The site on this bacterial sugar phosphate isomerase/epimerase poses a mixed chemical problem. Its helices, strands and loops place hydrophobic side chains beside charged lysines and backbone hydrogen-bonding groups, and a nanobody must accommodate all of them. The structures here are models, so every effect on binding is a prediction rather than a measurement.

Target sequence: MMVGYHAHTQALPTTWDEACAQSPYNGINLDLGHYTAAGNKDQIEFVKKHHDRITSMHLKDRKNKEHGEANTPWGEGDTPLKEVLQLMKKEGYKFPATIEVEYPIPDGSDSVKEVGKCLAYAKAALA

Starting nanobody: QVQLQESGGGLVQAGGSLTLSCAVSGLSYEILLEGWFRQAPGKEREFVAAIEYLGDSTYYTDSVKGRFTISRDNAKNTVFLQMNSLKPEDTAVYYCAADESFFFGPLTEEDDFQYWGQGTQVTVSS

Co-folded model of the target and the binder:
């Protein structure tokens, strides 16, 4: 069982390299939104390279660094959610992933409705 | 707190059918993996079937393929196991399992699921 190490918007592609090299029990807790907001554009290659060390993935959509880093409704940001989901399904990666809503709840909505929209987006991406 | 409650177990003759239900309470809108395991007397608990909600993928152990069908009613937060052509070797306690995360690989391990029900007895007589 690995222990996943978090990184926020300071994450780099190499952030976990030393920890993972020191022990097979060190792993990557990957927040895909934070990774995007940090300015990284290699999300697909990062997941391909490190899939066996990822302990968990948090799925959020965010604008990248140049676009202000905001959390957004899914599909409105710069996080390649569709492509990552499709990659995970194609390759059968075993790391667990969770859906998170951290963008401001729109008027007339609530957290339940927004999770439902994220689920609908994910199902459409995987269809 | 997410809680799972199985129902539908009982005694049935070989060749018969049963439908197991698993009701999820304590509602989590992130329950995305659901499955069934079984434990026969004196044996280790084994994987039976699972359903992954996002990709609509289902998985079955070889001994039940073609006889058992897992399905889900999202409106009622209920997962079902339709068991047809039952055999005495299907006799076991059947456990419902669930998890709030998801992945797309084979769902055959107990550690893939965080939440567990109390079990329901299925007995298939010759």
């Amino acid at each position: 069982m690995m222990v996943g190490y978090h990184a926020h918007t300071q994450a780099l592609p190499t952030t976990w390299d030393e920890a993972c090299a020191q022990s097979p029990y060190n792993g990557i807790n990957l927040d895909l939104g934070h990774y995007t907001a940090a300015g990284n554009k290699d999300q697909i290659e990062f997941v391909k390279k490190h899939h066996d060390r990822i302990t968990s993935m948090h799925l959020k959509d965010r604008k990248n660094k140049e676009h202000g880093e905001a959390n957004t409704p899914w599909g409105e940001g710069d996080t390649p959610l569709k492509e990552v989901l499709q990659l995970m399904k194609k390759e059968g990666y075993k790391f667990p992933a969770t859906i998170e809503v951290e963008y401001p709840i729109p008027d007339g909505s609530d957290s339940v409705k927004e999770v439902g929209k994220c689920l609908a987006y994910a199902k459409a991406a995987l269809a | 707190q997410v809680q799972l409650q199985e129902s539908g177990g009982g005694l049935v003759q070989a060749g018969g059918s049963l439908t197991l239900s698993c009701a999820v309470s304590g509602l989590s809108y992130e329950i995305l993996l659901e499955g069934w395991f079984r434990q026969a007397p004196g044996k280790e608990r084994e994987f039976v079937a699972a359903i992954e909600y996002l990709g609509d993928s289902t998985y079955y152990t070889d001994s039940v393929k073609g006889r058992f069908t897992i399905s889900r009613d999202n409106a009622k937060n209920t997962v079902f196991l339709q068991m047809n052509s039952l055999k005495p070797e299907d006799t076991a306690v059947y456990y419902c399992a669930a998890d709030e995360s998801f992945f797309f690989g084979p769902l055959t391990e107990e550690d893939d699921f965080q939440y567990w029900g109390q079990g329901t007895q299925v007995t298939v007589s010759s």

Numbering runs sequentially along each chain, without an antibody scheme. Each variant is compared with the parent sequence, the best design up to that point.

## Variant 1: positions 104 and 105

The mutations, both in the nanobody's CDR3 loop, are phenylalanine 104 to tyrosine and glycine 105 to leucine. Phe104 rests against target Met88, Lys89 and Leu126, while Gly105 grazes target Gly92, Tyr93 and Lys94.

The pair is predicted to weaken binding greatly and is dropped. No reliable pose emerges, though the added hydroxyl or leucine's bulk may fit poorly.

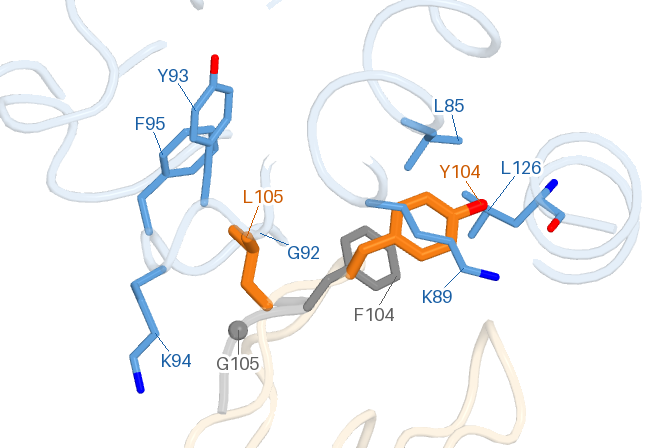
Tyr104 and Leu105 are overlaid on the parent's pose near target Lys89 and Lys94, with old side chains gray, new ones orange and target residues blue. Each close-up shows one of several predicted models, with close polar atoms joined by dashes; the description keeps to bonds found in a majority of the models.

## Variant 2: positions 53 and 102

This variant changes tyrosine 53 to serine in CDR2 and phenylalanine 102 to leucine in CDR3. Tyr53 meets target Lys123 through packing and a backbone hydrogen bond. Phe102 contacts target Leu59, Leu85 and Ala97, and pairs with Ala97 backbone to backbone.

Binding is predicted to weaken, so the parent sequence stays. Smaller side chains may sacrifice packing, but the pose is too uncertain to tell.

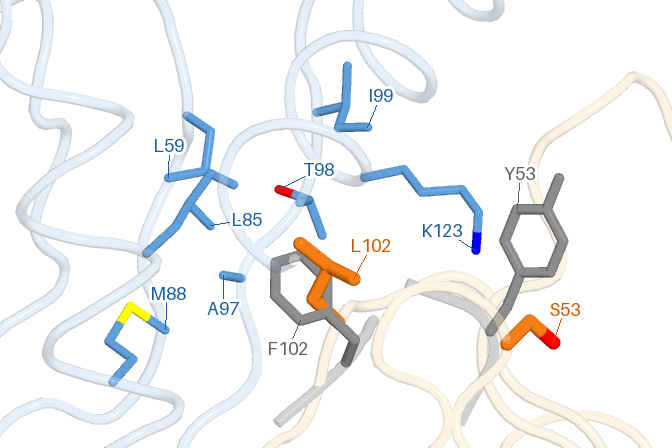
Ser53 and Leu102 appear with target Leu59, Leu85, Ala97 and Lys123.

## Variant 3: positions 53, 54 and 104

Here the mutations are tyrosine 53 to asparagine, leucine 54 to tryptophan and phenylalanine 104 to tryptophan. On the target, Tyr53 touches Lys123, Leu54 touches Ala122, and Phe104 touches Met88, Lys89 and Leu126.

Together they are predicted to weaken binding sharply, and none is kept. The nanobody cannot be placed confidently; either indole ring might crowd the helices.

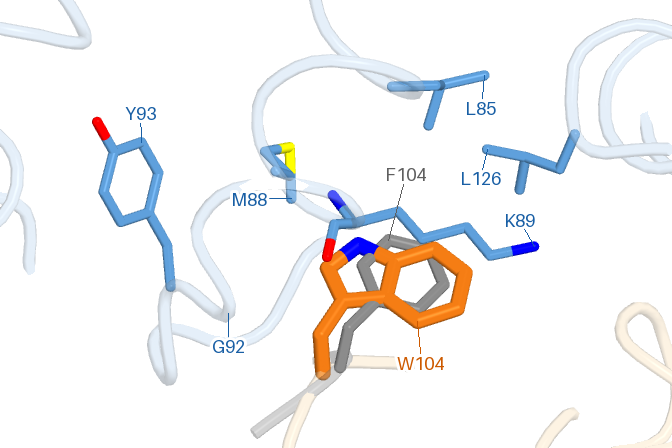
Trp104 is shown with target Met88, Lys89 and Leu126.

## Variant 4: positions 30, 101, 102 and 105

Glutamate 30 to isoleucine in CDR1 joins serine 101 to arginine, phenylalanine 102 to leucine and glycine 105 to alanine. Phe102 lies against target Leu59, Leu85 and Ala97. The others only brush the target: Glu30 at Val115, Ser101 around Ala97, and Gly105 around Tyr93.

The set is predicted to strengthen binding and enters the parent sequence. Leu102 retains the packing and backbone bond with target Ala97. Arg101 and Phe103 meet target Pro96, and Ala105 takes over contact with target Lys94 from Phe103 and Pro106. Ile30 has no stable contact. Closer packing along the target loop may help, though no mutation is isolated.

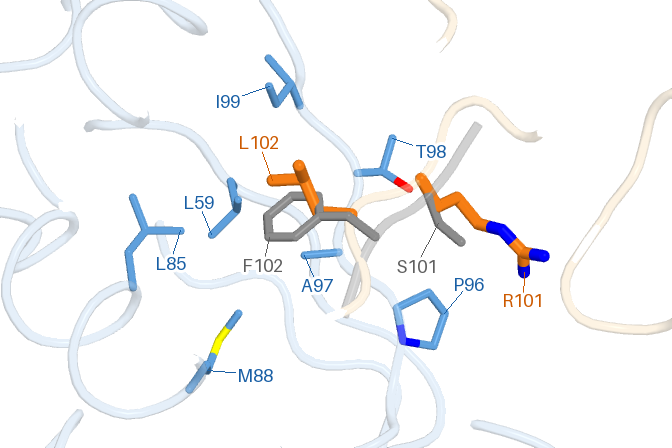
Arg101 and Leu102 appear with target Pro96, Ala97 and Ile99.

## Variant 5: positions 29 and 104

Tyrosine 29 to lysine accompanies phenylalanine 104 to methionine. Tyr29 skims target Leu119, and Phe104 sits against target Met88, Lys89 and Leu126.

A large weakening of binding is predicted, and both are discarded. Met104 reaches the same partners, while Lys29 holds none. A flexible chain may fill the space less well than a ring, although losing Tyr29 could also matter.

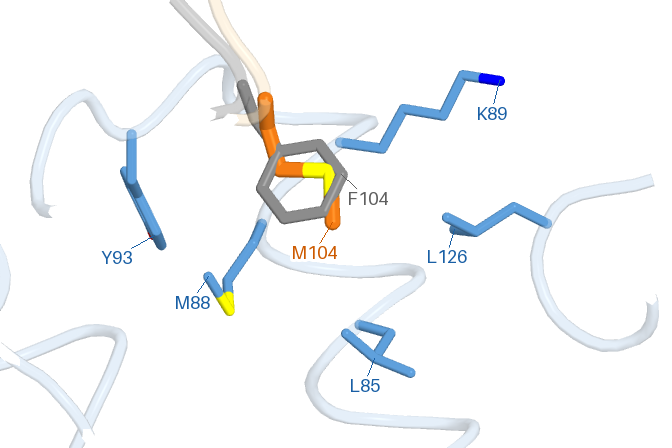
Met104 is shown with target Met88, Lys89 and Leu126.

## Variant 6: positions 54 and 105

The mutations are leucine 54 to glutamate and alanine 105 to serine. Leu54 covers target Ala122, Lys123 and Leu126; Ala105 touches target Lys94.

They are predicted to weaken binding and are not retained. Glu54 forms a salt bridge with target Lys123, Ser105 still touches Lys94, and Tyr53 gains target Leu119. An ion pair probably repays only part of the lost hydrophobic packing.

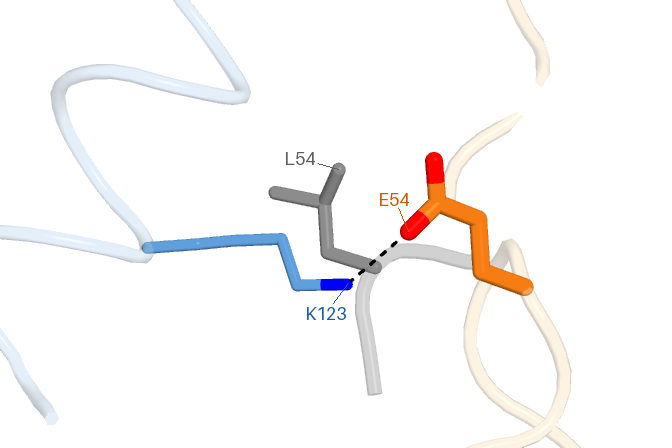
Glu54 appears with target Lys123, with the parent overlaid on the new pose.

## Variant 7: positions 55 and 100

Glycine 55 to leucine in CDR2 comes with glutamate 100 to phenylalanine in CDR3. Neither original residue contacts the target consistently.

This variant is predicted to strengthen binding and becomes the parent sequence. Leu55 reaches target Lys89 and Leu126, and Phe100 meets target Thr98. Either may help by burying more nonpolar surface.

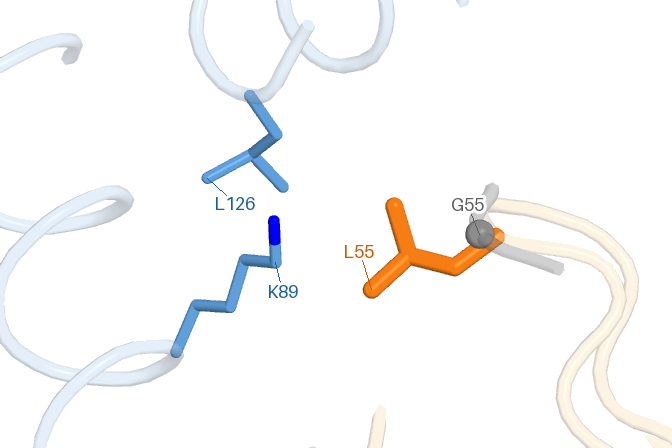
Leu55 is shown with target Lys89 and Leu126.

## Variant 8: positions 53 and 103

Tyrosine 53 to phenylalanine is paired with phenylalanine 103 to leucine. Tyr53 now only grazes target Lys123, while Phe103 leans on target Pro96.

Predicted binding weakens, leaving the parent sequence unchanged. Phe53 has no lasting contact, Leu103 shifts to target Lys94, and Leu55 loses target Leu126. Aromatic rings stack well against proline, which may explain part of the cost.

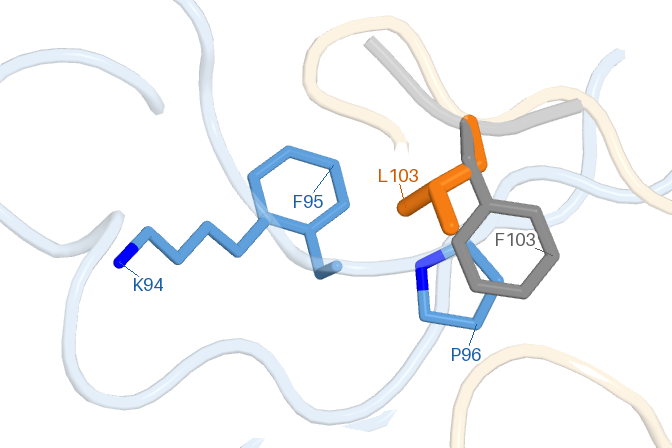
Leu103 appears with target Lys94, Phe95 and Pro96.

## Variant 9: positions 53 and 102

This variant takes tyrosine 53 to asparagine and leucine 102 to tyrosine. Tyr53 brushes target Lys123; Leu102 contacts target Ala97 and Ile99 and bonds to the Ala97 backbone.

The combination is predicted to weaken binding severely and is set aside. Asn53 hydrogen-bonds to target Lys123, but Tyr102 moves to target Thr98 without the backbone bond, and Arg101 loses target Pro96. The long, polar-tipped tyrosine may pull CDR3 off the strand.

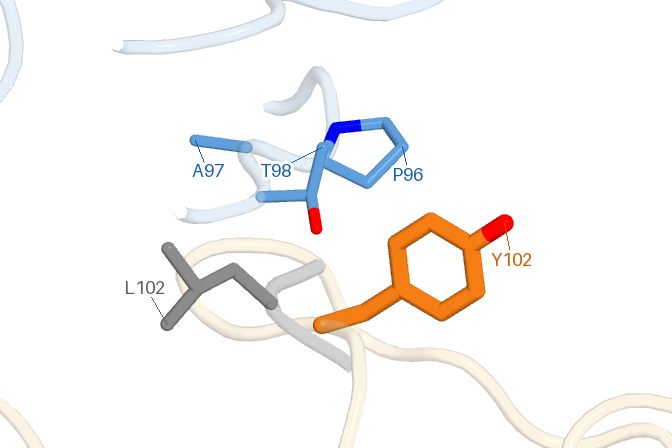
Tyr102 appears with target Pro96, Ala97 and Thr98, with the parent overlaid on the new pose.

## Variant 10: positions 28, 57 and 107

Each CDR receives a mutation: serine 28 to threonine, serine 57 to arginine and leucine 107 to proline. None of the old residues has a persistent target contact.

Binding is predicted to strengthen greatly, and all three are carried forward. Thr28 just reaches target Val112, Arg57 skims target Lys89, and Pro107 holds no contact, while Phe104 gains target Gly92. These small changes do not explain so large a gain. Proline might stiffen CDR3 in a useful shape.

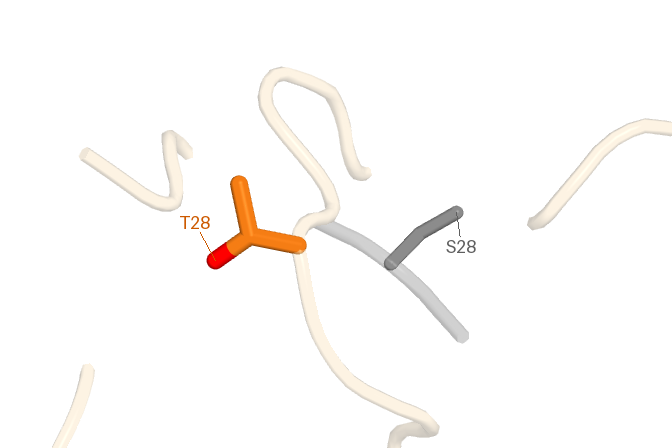
Thr28 is shown with the parent overlaid on the new pose and no target residue close enough to draw.

## Variant 11: positions 54 and 101

Leucine 54 to tryptophan comes with arginine 101 to threonine. Leu54 spans target Ala122, Lys123 and Leu126, and Arg101 lies against target Pro96.

The pair is predicted to weaken binding substantially, so the parent sequence stands. Trp54 keeps only target Leu126, Thr101 retains Pro96, and Leu102 loses target Ile99. Tryptophan may be too bulky to sit closely along this helix.

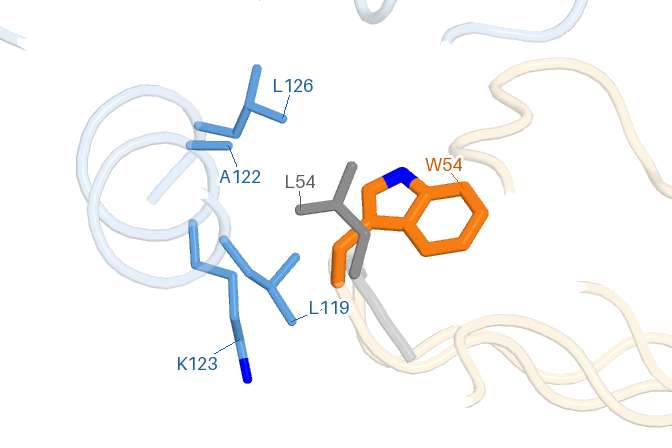
Trp54 appears with target Leu119, Ala122, Lys123 and Leu126.

## Variant 12: positions 54 and 104

The mutations are leucine 54 to arginine and phenylalanine 104 to histidine. Leu54 covers target Ala122, Lys123 and Leu126, while Phe104 nestles among target Leu85, Met88, Lys89, Gly92 and Leu126.

Much weaker binding is predicted, and neither is kept. There is no trustworthy pose, but polar groups plausibly suit these largely nonpolar surfaces poorly.

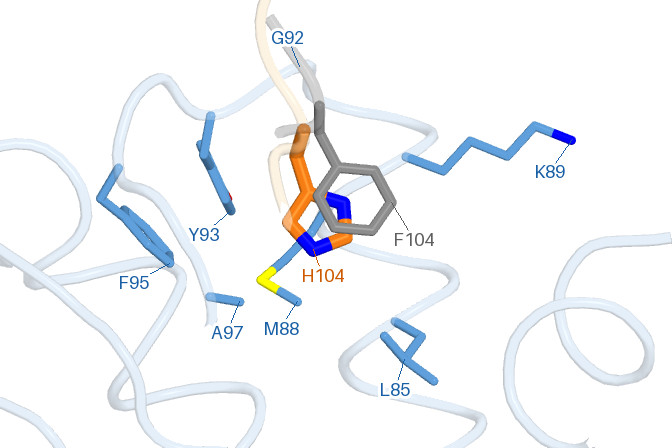
His104 is overlaid on the parent's pose near target Leu85, Met88 and Lys89.

## Variant 13: positions 100 and 102

Phenylalanine 100 to glutamate and leucine 102 to phenylalanine restore two starting residues. Phe100 now lacks a stable contact, and Leu102 engages target Ala97 and Ile99.

The reversal is predicted to weaken binding and is dropped. Phe102 keeps leucine's contacts and adds target Leu59 and Leu85. Ala105 gains a backbone bond to target Tyr93, but Phe104 loses Leu85. The two rings may compete for space, or the restored charge may be costly.

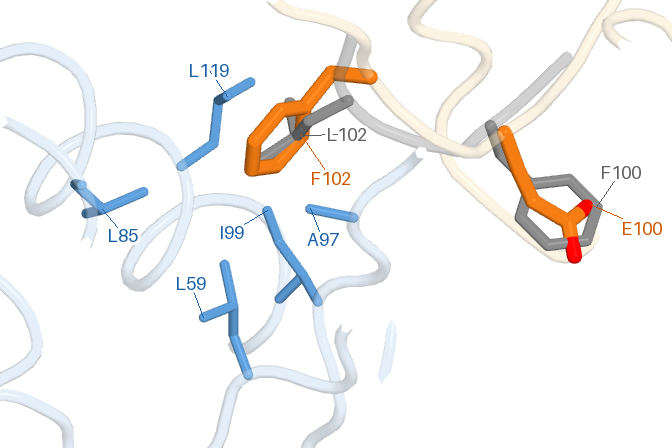
Glu100 and Phe102 appear with target Leu59, Leu85, Ala97 and Ile99.

## Variant 14: positions 102 and 104

Leucine 102 to methionine accompanies phenylalanine 104 to glycine. Leu102 rests on target Ala97 and Ile99, and Phe104 occupies the patch around target Met88.

These are predicted to weaken binding greatly and are discarded. Met102 keeps the backbone bond and touches target Ile99, Leu119 and Ala122, while Gly104 only skims the loop around target Phe95. Phe103 moves from target Pro96 to Met88, and Leu55 loses its contacts. The rearrangement apparently cannot replace the missing ring.

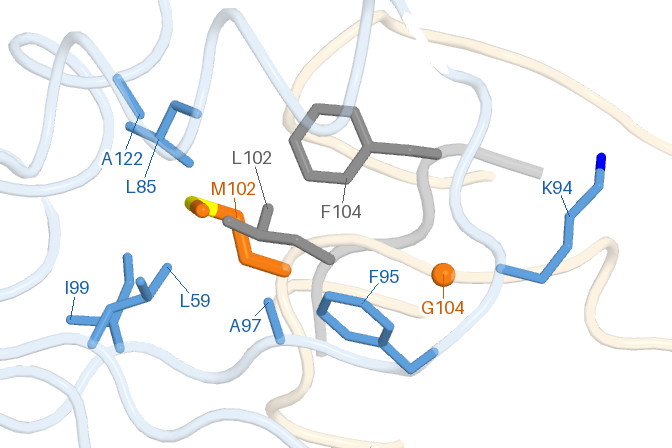
Met102 and Gly104 appear with target Phe95, Ala97, Ile99 and Ala122.

## Variant 15: positions 55 and 104

This variant changes leucine 55 to isoleucine and phenylalanine 104 to tyrosine. Both old residues touch target Lys89 and Leu126, and Phe104 also meets target Leu85, Met88 and Gly92.

Predicted binding weakens sharply, and the parent sequence remains. Ile55 only grazes target Leu126, and Tyr104 loses target Leu85. In CDR1, Tyr29 gains target Val112 as Ile30 loses target Val115. Burying a hydroxyl or moving leucine's branch point may disturb a close fit.

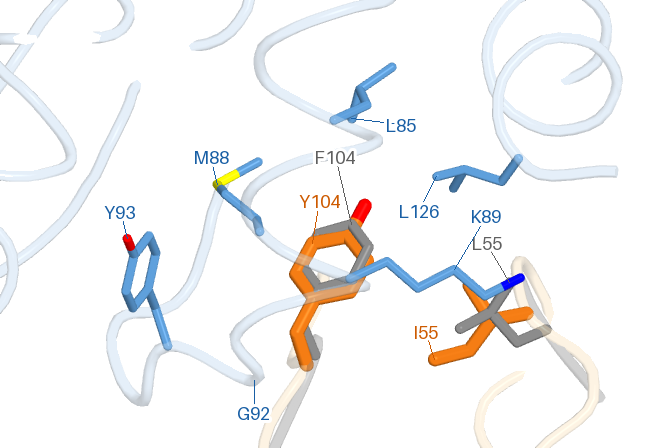
Ile55 and Tyr104 appear with target Leu85, Lys89 and Leu126.

## What the predictions favor

The best design is variant 10, which also carries the mutations of variants 4 and 7. It has a confidently modeled interface and is predicted to bind far more strongly than the starting nanobody.

Final sequence: QVQLQESGGGLVQAGGSLTLSCAVSGLTYIILLEGWFRQAPGKEREFVAAIEYLLDRTYYTDSVKGRFTISRDNAKNTVFLQMNSLKPEDTAVYYCAADFRLFFAPPTEEDDFQYWGQGTQVTVSS

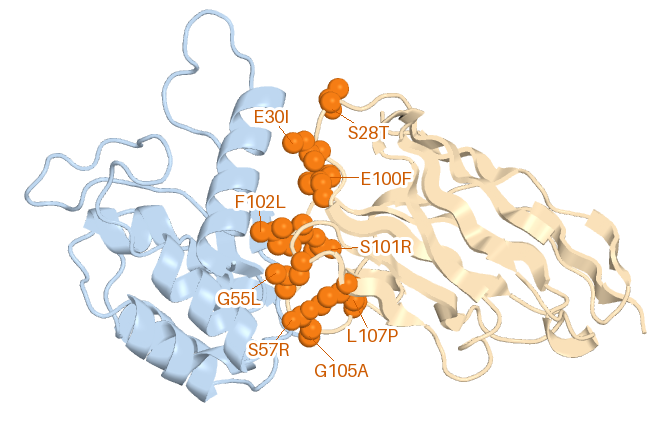
The final complex shows the target in pale blue and the nanobody in pale orange, with side chains that differ from the start as orange spheres.

The predictions favor closely fitted hydrophobic side chains, centered on nanobody Phe104 among target Leu85, Met88, Lys89, Gly92 and Leu126. Every variant replacing it is predicted to bind far more weakly, although each carries other mutations too. Elsewhere in CDR3, they favor leucine at 102 with a backbone bond to target Ala97, Arg101 and an aromatic Phe103 against target Pro96, and a small Ala105 beside target Lys94.

On the target's helices, the favored nanobody side chains are aliphatic: Ile30, Leu32, Leu54 and Leu55. Thr28, Arg57 and Pro107 are favored as a group despite little direct contact. The predictions argue against charge or extra bulk at 54, tyrosine at 102, and polar, flexible, larger or smaller replacements at 104. An added salt bridge or hydrogen bond is not expected to be enough where nonpolar packing is lost.